The binder covers a mostly helical face of a DUF4826 family protein from Aliikangiella, where hydrophobic and aromatic side chains lie between charged ones. It is an 81-residue minibinder that meets this face mainly with helices 3 and 4. All structures and effects here come from computational prediction, and none has been confirmed by experiment.

Target: MSQQAQAEALSQEEAEAKIKRWNQEEFVKIQKFCQSQGVQIKGLKQNMCQCLPPVIGVWYIQSATKGEDYWVISGDFPTDLANASVAKNAREALRYFSMSWQIKAANLEDALAEGKIQLNDKETQQKFAKDLVEKAEKLYVISHDEKLWAQVGLKLS

Starting binder: MEEIDELFDELIEEIFKLFGSENGKDLIKDLIKKLKKIRKKNPKFFKQFVRVLRRLIKKFGKEISPEDLIEAFAIFLEAFE

A model of the two together, with the target as the first chain:
Amino acid sequence: MSQQAQAEALSQEEAEAKIKRWNQEEFVKIQKFCQSQGVQIKGLKQNMCQCLPPVIGVWYIQSATKGEDYWVISGDFPTDLANASVAKNAREALRYFSMSWQIKAANLEDALAEGKIQLNDKETQQKFAKDLVEKAEKLYVISHDEKLWAQVGLKLS
Amino acid sequence: MEEIDELFDELIEEIFKLFGSENGKDLIKDLIKKLKKIRKKNPKFFKQFVRVLRRLIKKFGKEISPEDLIEAFAIFLEAFE
């Protein structure tokens, strides 16, 4: 085995270890989030999941409650969950979360304008709404990246 | 009220402008039916939904095909129910 081939094998092993560690850390993060929402993860349907380390994970989880499955999003995005019925696949789930977050942000913007928010700081809530729109728009762009989804055979239809 | 009806008409005009006359006619009809139901059932949600759709059309309409935009809307509307 050449020294170049040996060095390349070690570098690939290091990359695979980083991906595995990211997956493990993200899974712990989604477990804690789901638990805070009253959902205990009992399994994953891995063929439904699509993860793009270190940017985004789209998880299809099976909860401890029979017949209650969920989509979960994580990564450089707010962690969130939705009933499995909102989308047929990970690509559609991303589009669902994008739209859901934009509606939430619009409702928050209106509540702030109407003076109905009594939380800590108006400025903080305005920034949260703006950040949520920005993240939602990034999800929208990702969900429409045909090169990305062609690799896994998920078309927008 | 009358504001909601105007928002609906404006959105429909924008959608037709994006598609031109011949593409996606059946998809547009289906979307209109779904939008009419939501406008009647939940006008507050309808107002926010229209606002979001117009924002997406303005920002991404040149980069994403009209068919992809309508499919995204249809998926989200199905999940609403």
């Amino acid at each position: 085995m050449s020294q170049q081939a040996q060095a390349e094998a070690l570098s690939q092993e290091e990359a695979e270890a980083k991906i595995k560690r990211w997956n493990q850390e993200e899974f712990v993060k989604i477990q804690k989030f789901c638990q805070s929402q009253g959902v205990q993860i009992k399994g994953l349907k891995q063929n439904m999941c699509q993860c793009l380390p270190p940017v985004i994970g789209v998880w299809y989880i099976q909860s401890a409650t029979k017949g209650e499955d969920y989509w979960v999003i994580s990564g450089d995005f707010p962690t969130d969950l939705a009933n499995a019925s909102v989308a047929k696949n990970a690509r559609e789930a991303l589009r669902y979360f994008s739209m859901s977050w934009q509606i939430k942000a619009a409702n928050l913007e209106d509540a702030l304008a109407e003076g109905k928010i009594q939380l800590n700081d108006k400025e903080t809530q305005q920034k949260f709404a703006k950040d949520l729109v920005e993240k939602a728009e990034k999800l929208y762009v990702i969900s429409h990246d045909e090169k990305l989804w062609a690799q896994v055979g998920l078309k927008l239809s | 009220m009358e504001e909601i009806d105007e928002l609906f008409d404006e959105l429909i005009e924008e959608i037709f402008k994006l598609f031109g006359s011949e593409n996606g006619k059946d998809l547009i009809k289906d979307l209109i039916k779904k939008l009419k139901k939501i406008r009647k059932k939940n006008p507050k949600f309808f107002k926010q939904f229209v606002r979001v759709l117009r924002r997406l059309i303005k920002k991404f309409g040149k980069e994403i095909s009209p068919e992809d935009l309508i499919e995204a809307f249809a998926i989200f509307l199905e999940a609403f129910e």

Each mutant is built on, and compared with, the baseline, the best design so far. Mutated residues are the binder's, and the partners they touch are the target's.

Q: On helix 3, L56 rests on target Y140, and F60 on E137, Y140 and V141. Do L56K and F60N give the target a stronger predicted partner?

A: No, a weaker one, with no reliable pose. Polar side chains probably cover this largely hydrophobic patch poorly, though either mutation could be responsible.

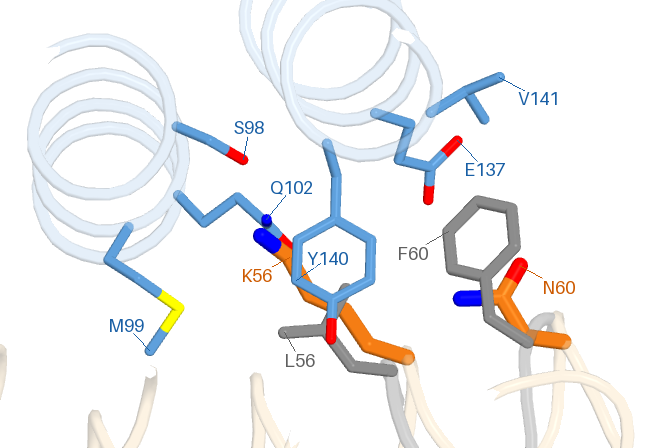
L56K and F60N overlaid on the earlier pose near E137, Y140 and V141, with old side chains gray, new ones orange and target residues blue. These views use one predicted model apiece and draw its polar contacts as dashes; the text counts only contacts that most of the models share.

Q: On helix 4, D68 grazes target H144, while A79 sits against V86 and Y96. Are D68S and A79I bad news for predicted binding?

A: Yes, it suffers. The placement becomes uncertain, so we cannot tell whether the lost charge or the added bulk matters.

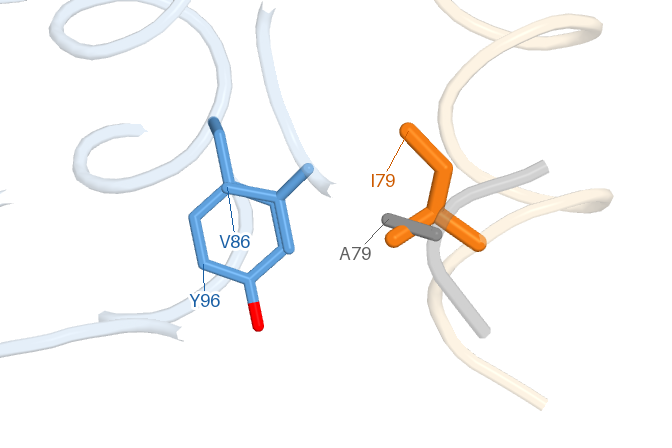
A79I beside target V86 and Y96.

Q: R51 forms salt bridges with target E109 and D110, and A72 touches R95. Are R51H and A72V expected to enhance or reduce affinity?

A: They are expected to reduce it. No dependable pose emerges. Histidine, shorter and mostly neutral, plausibly serves the acids poorly, but valine may contribute.

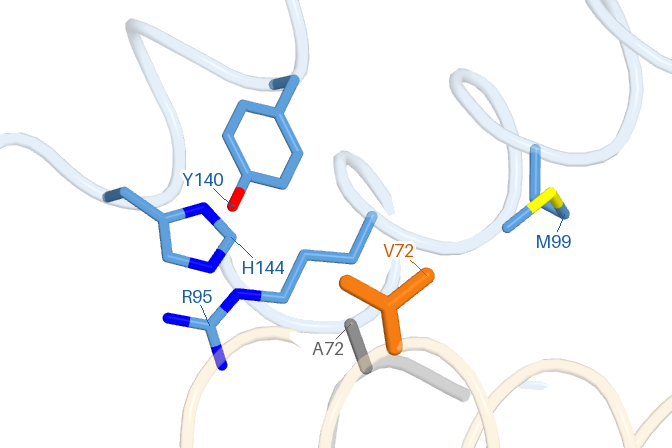
A72V near target R95, M99, Y140 and H144.

Q: E71 only brushes target S157, while F76 lies on Y96, M99 and S100. Do E71D and F76W improve, impair or maintain modelled binding?

A: They likely maintain it, although the pose is uncertain. Both keep their chemical character, acidic and aromatic. The baseline stays.

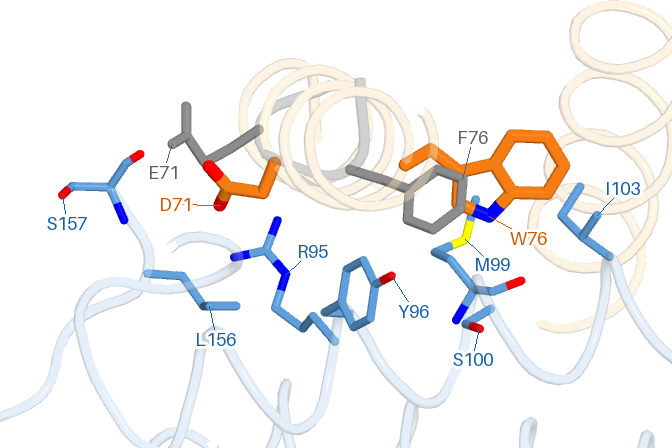
E71D and F76W overlaid on the earlier pose near target Y96, M99, S100 and S157.

Q: F49 contacts target M99 and I103, and F60 covers E137, Y140 and V141. What happens to predicted binding with F49K and F60L?

A: It decreases, and the binder's position is unclear. A charge facing hydrophobic side chains may be costly, but the smaller residue at 60 could also matter.

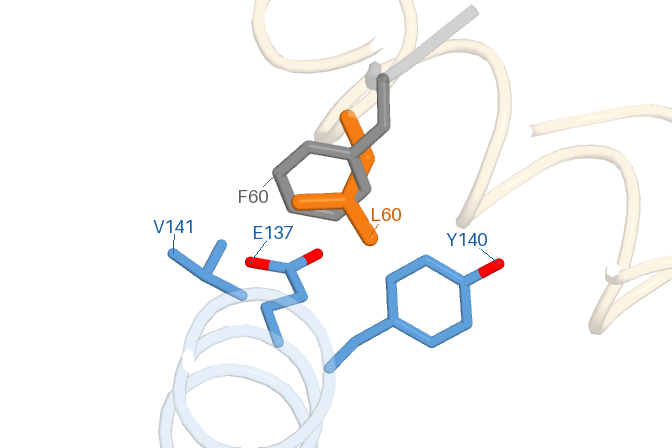
F60L beside target E137, Y140 and V141.

Q: Back to E71, at the fringe by target S157. Does E71W improve computed binding?

A: Yes, and it enters the baseline. Tryptophan lies against E92 and R95 and hydrogen-bonds to the S157 backbone; shedding an acid near E92 may also help. The pose shifts too. Binder R51 gains a hydrogen bond to the target's A106 backbone, R55 reaches V133, and D68 pairs with R95. Meanwhile binder F45 leaves I103, and F49 and V52 leave M99.

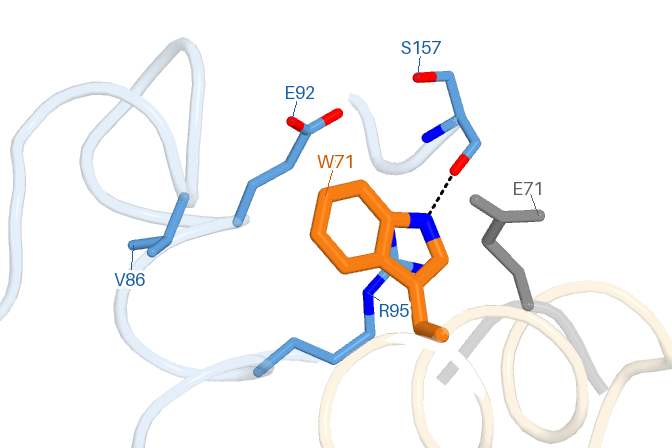
E71W near target E92, R95 and S157, with the old binder overlaid on the new pose.

Q: R51 now engages target A106, E109 and D110. Does R51K make a stronger predicted partner?

A: No, a much weaker one, without a trustworthy pose. Charge alone seems insufficient: arginine's broad guanidinium can bridge several acceptors in a way lysine's amine cannot easily copy.

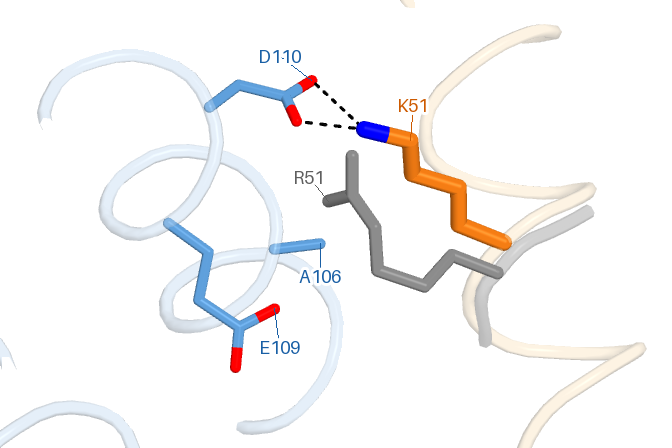
R51K beside target A106, E109 and D110.

Q: R55 pairs with target E109 and touches V133, while F60 still covers E137, Y140 and V141. Are R55Y and F60N bad news for modelled binding?

A: Yes, it suffers badly, and no clear pose remains. Tyrosine cannot form the salt bridge and asparagine offers less surface, so either could explain it.

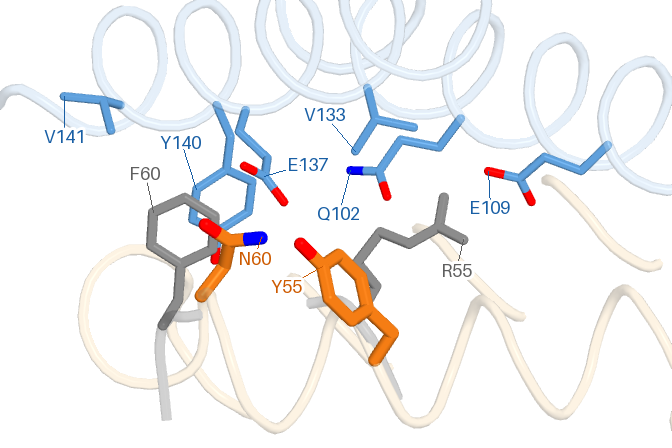
R55Y and F60N overlaid on the earlier pose near target E109, V133, E137, Y140 and V141.

Q: Q48 hydrogen-bonds to target N107 and D110, near the bridge from R55 to E109. Are Q48K and R55H expected to enhance or reduce affinity?

A: They are expected to reduce it sharply. The pose is unresolved, but a new positive charge at 48 apparently cannot replace the amide and the arginine together.

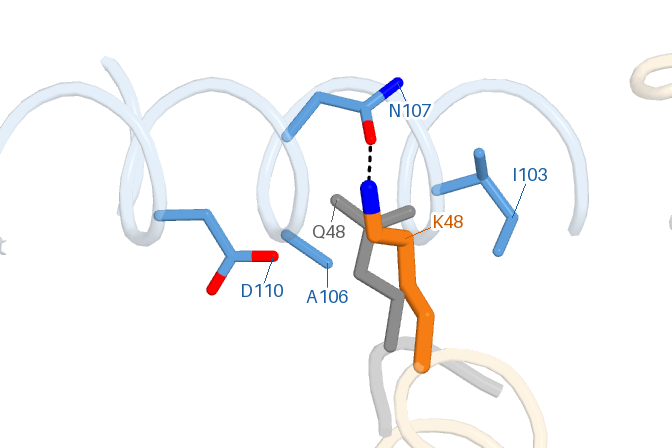
Q48K near target A106, N107 and D110.

Q: D68 forms a salt bridge with target R95 and hydrogen bonds with Y140 and H144. Does D68Q improve, impair or maintain computed binding?

A: It likely impairs it severely, leaving the placement in doubt. Glutamine is neutral and longer, and this polar cluster probably prefers a short acid.

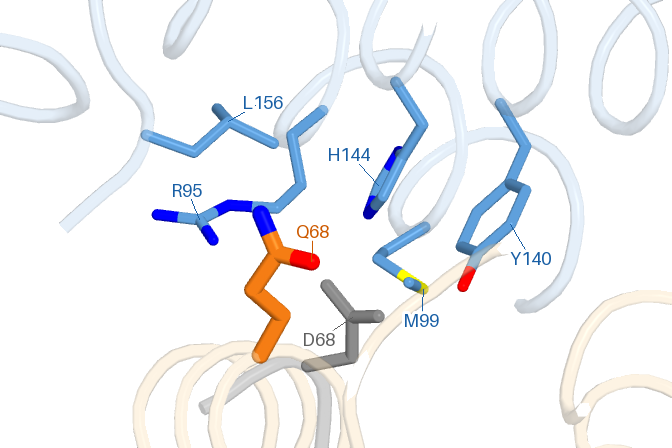
D68Q overlaid on the earlier pose near target R95, Y140 and H144.

Q: R51 and R55 share target E109, and R51 also holds D110 and A106. What happens to predicted binding with R51H and R55Y?

A: It falls steeply, with no settled pose. The acidic patch loses both arginine partners, which is the probable cause.

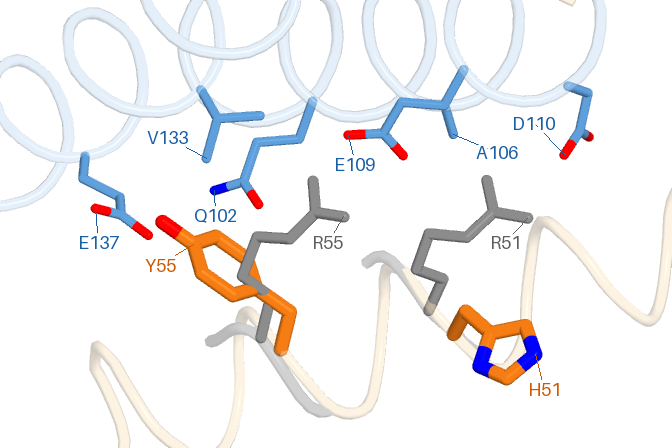
R51H and R55Y overlaid on the earlier pose near target A106, E109, D110 and V133.

Q: N23, in a loop, has no lasting target contact, and V52 touches Q102. Do N23E and V52I improve modelled binding?

A: Yes, and both are carried forward. I52 reaches M99, Q102, I103 and A106, although binder D68 loses its bridge to R95. E23 stays out of the interface, so fuller packing at 52 is the likelier reason, though it is not tested alone.

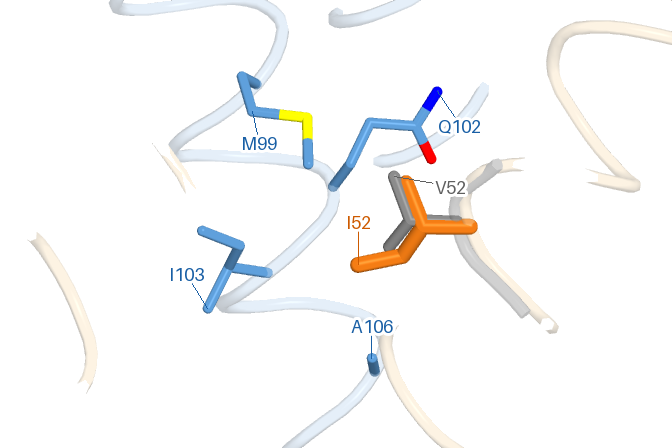
V52I among target M99, Q102, I103 and A106.

Q: R51 holds target A106, E109 and D110, while L56 just skims Q102. Do R51K and L56M make a stronger predicted partner?

A: No, a far weaker one. M56 settles on Q102 and Y140, but K51 makes no stable contact. Binder K44 also loses a salt bridge to E114, I52 leaves A106, and D68 loses its hydrogen bond to Y140. Given its earlier result, R51K is the main suspect.

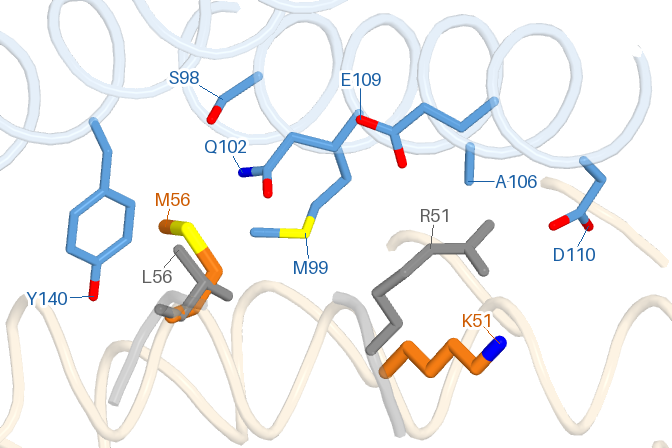
R51K and L56M near target Q102, A106, E109, D110 and Y140.

Q: A79 now touches target I103, while F80 has no consistent partner. Are A79I and F80T bad news for predicted binding?

A: No, good news: it rises, and both join the baseline. I79 spans Y96, M99, S100 and I103, and T80 meets I103. Binder I75 gains R95, while K44 loses E114, D68 its packing on H144, and A72 its contact with M99. Isoleucine probably fills the hydrophobic surface better. Its earlier loss came with D68S and a different pose, so context may matter.

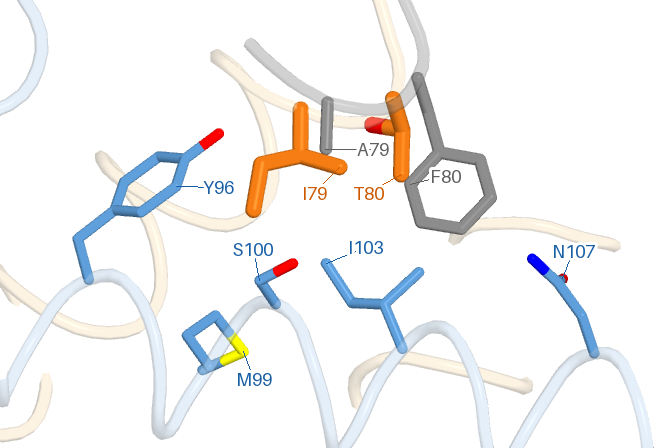
A79I and F80T near target Y96, M99, S100 and I103.

Q: F60 lies on target E137, Y140 and V141, and W71 on R95. Are F60E and W71Q expected to enhance or reduce affinity?

A: They are expected to enhance it, and both are kept. E60 touches Y140 and hydrogen-bonds to H144, while Q71 hydrogen-bonds to R95. Binder L56 gains Y140, K59 gains V141, and the E63 backbone bonds to H144, though D68 loses a hydrogen bond to Y140. The new polar contacts may outweigh the lost rings, but we cannot divide the credit.

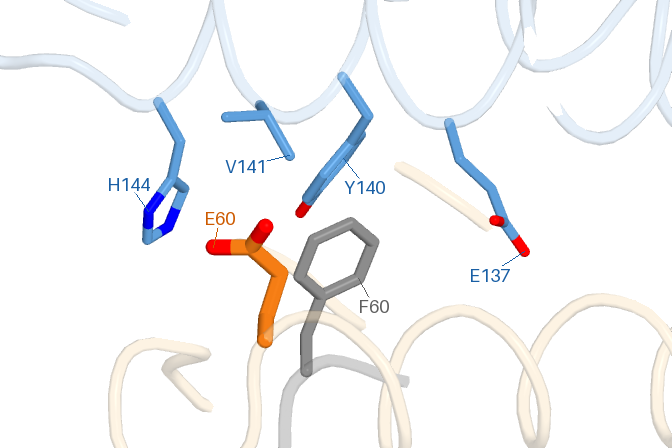
F60E near target E137, Y140, V141 and H144.

Q: I75 nestles against target R95, Y96 and M99. Does I75L improve, impair or maintain computed binding?

A: It likely impairs it greatly, and the pose becomes unreliable. Leucine has the same size but branches farther from the backbone, which suggests that shape matters here.

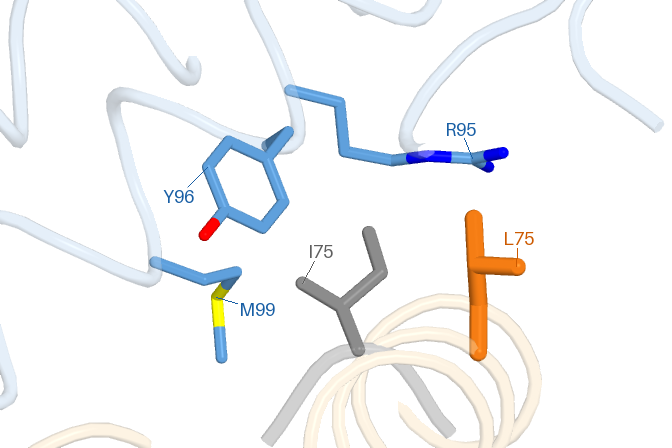
I75L beside target R95, Y96 and M99.

Q: E60 touches target Y140 and hydrogen-bonds to H144. What happens to predicted binding with E60M?

A: It increases, and the mutation is kept. Methionine gives up the hydrogen bond but lies across Y140, V141 and H144. A flexible, uncharged chain probably suits this patch better than an acid.

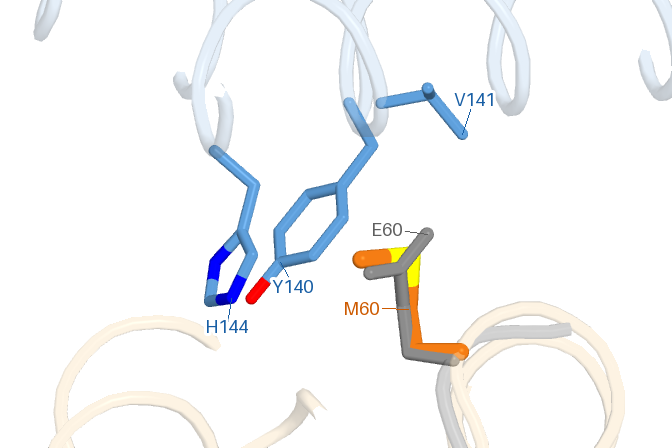
E60M against target Y140, V141 and H144.

This mutant is the best overall, predicted to bind far better than the start, with a confidently modelled interface. It carries N23E, V52I, F60M, E71Q, A79I and F80T.

Final binder: MEEIDELFDELIEEIFKLFGSEEGKDLIKDLIKKLKKIRKKNPKFFKQFVRILRRLIKKMGKEISPEDLIQAFAIFLEITE

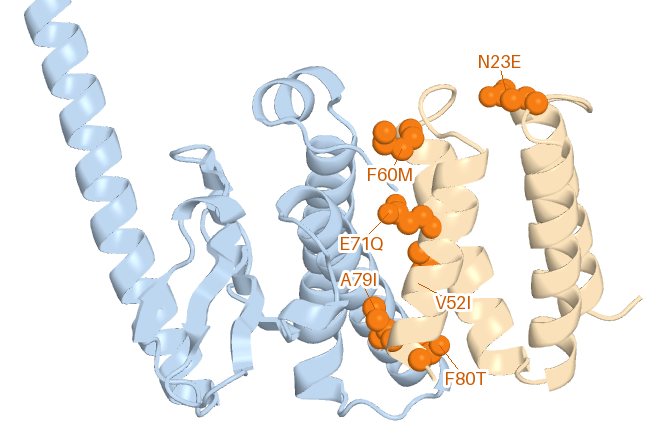
The final complex, with the target pale blue, the binder pale orange and side chains that differ from the start as orange spheres.

So what does this target want? At its acidic edge, E109 and D110, the predictions favor binder arginines at 51 and 55, with Q48 bonding to N107 and D110. Over the target's Y96, M99 and I103, they favor hydrophobic packing from I52, I75, F76 and I79. The target's Y140, V141 and H144 suit M60, flanked by L56 and K59, and its R95 takes polar partners, D68 and Q71.

The clearest things to avoid, each tested alone, are lysine at 51, glutamine at 68 and leucine at 75. Replacing R55, or putting lysine at 49 or 56, also fares poorly in the predictions, though only in paired mutations.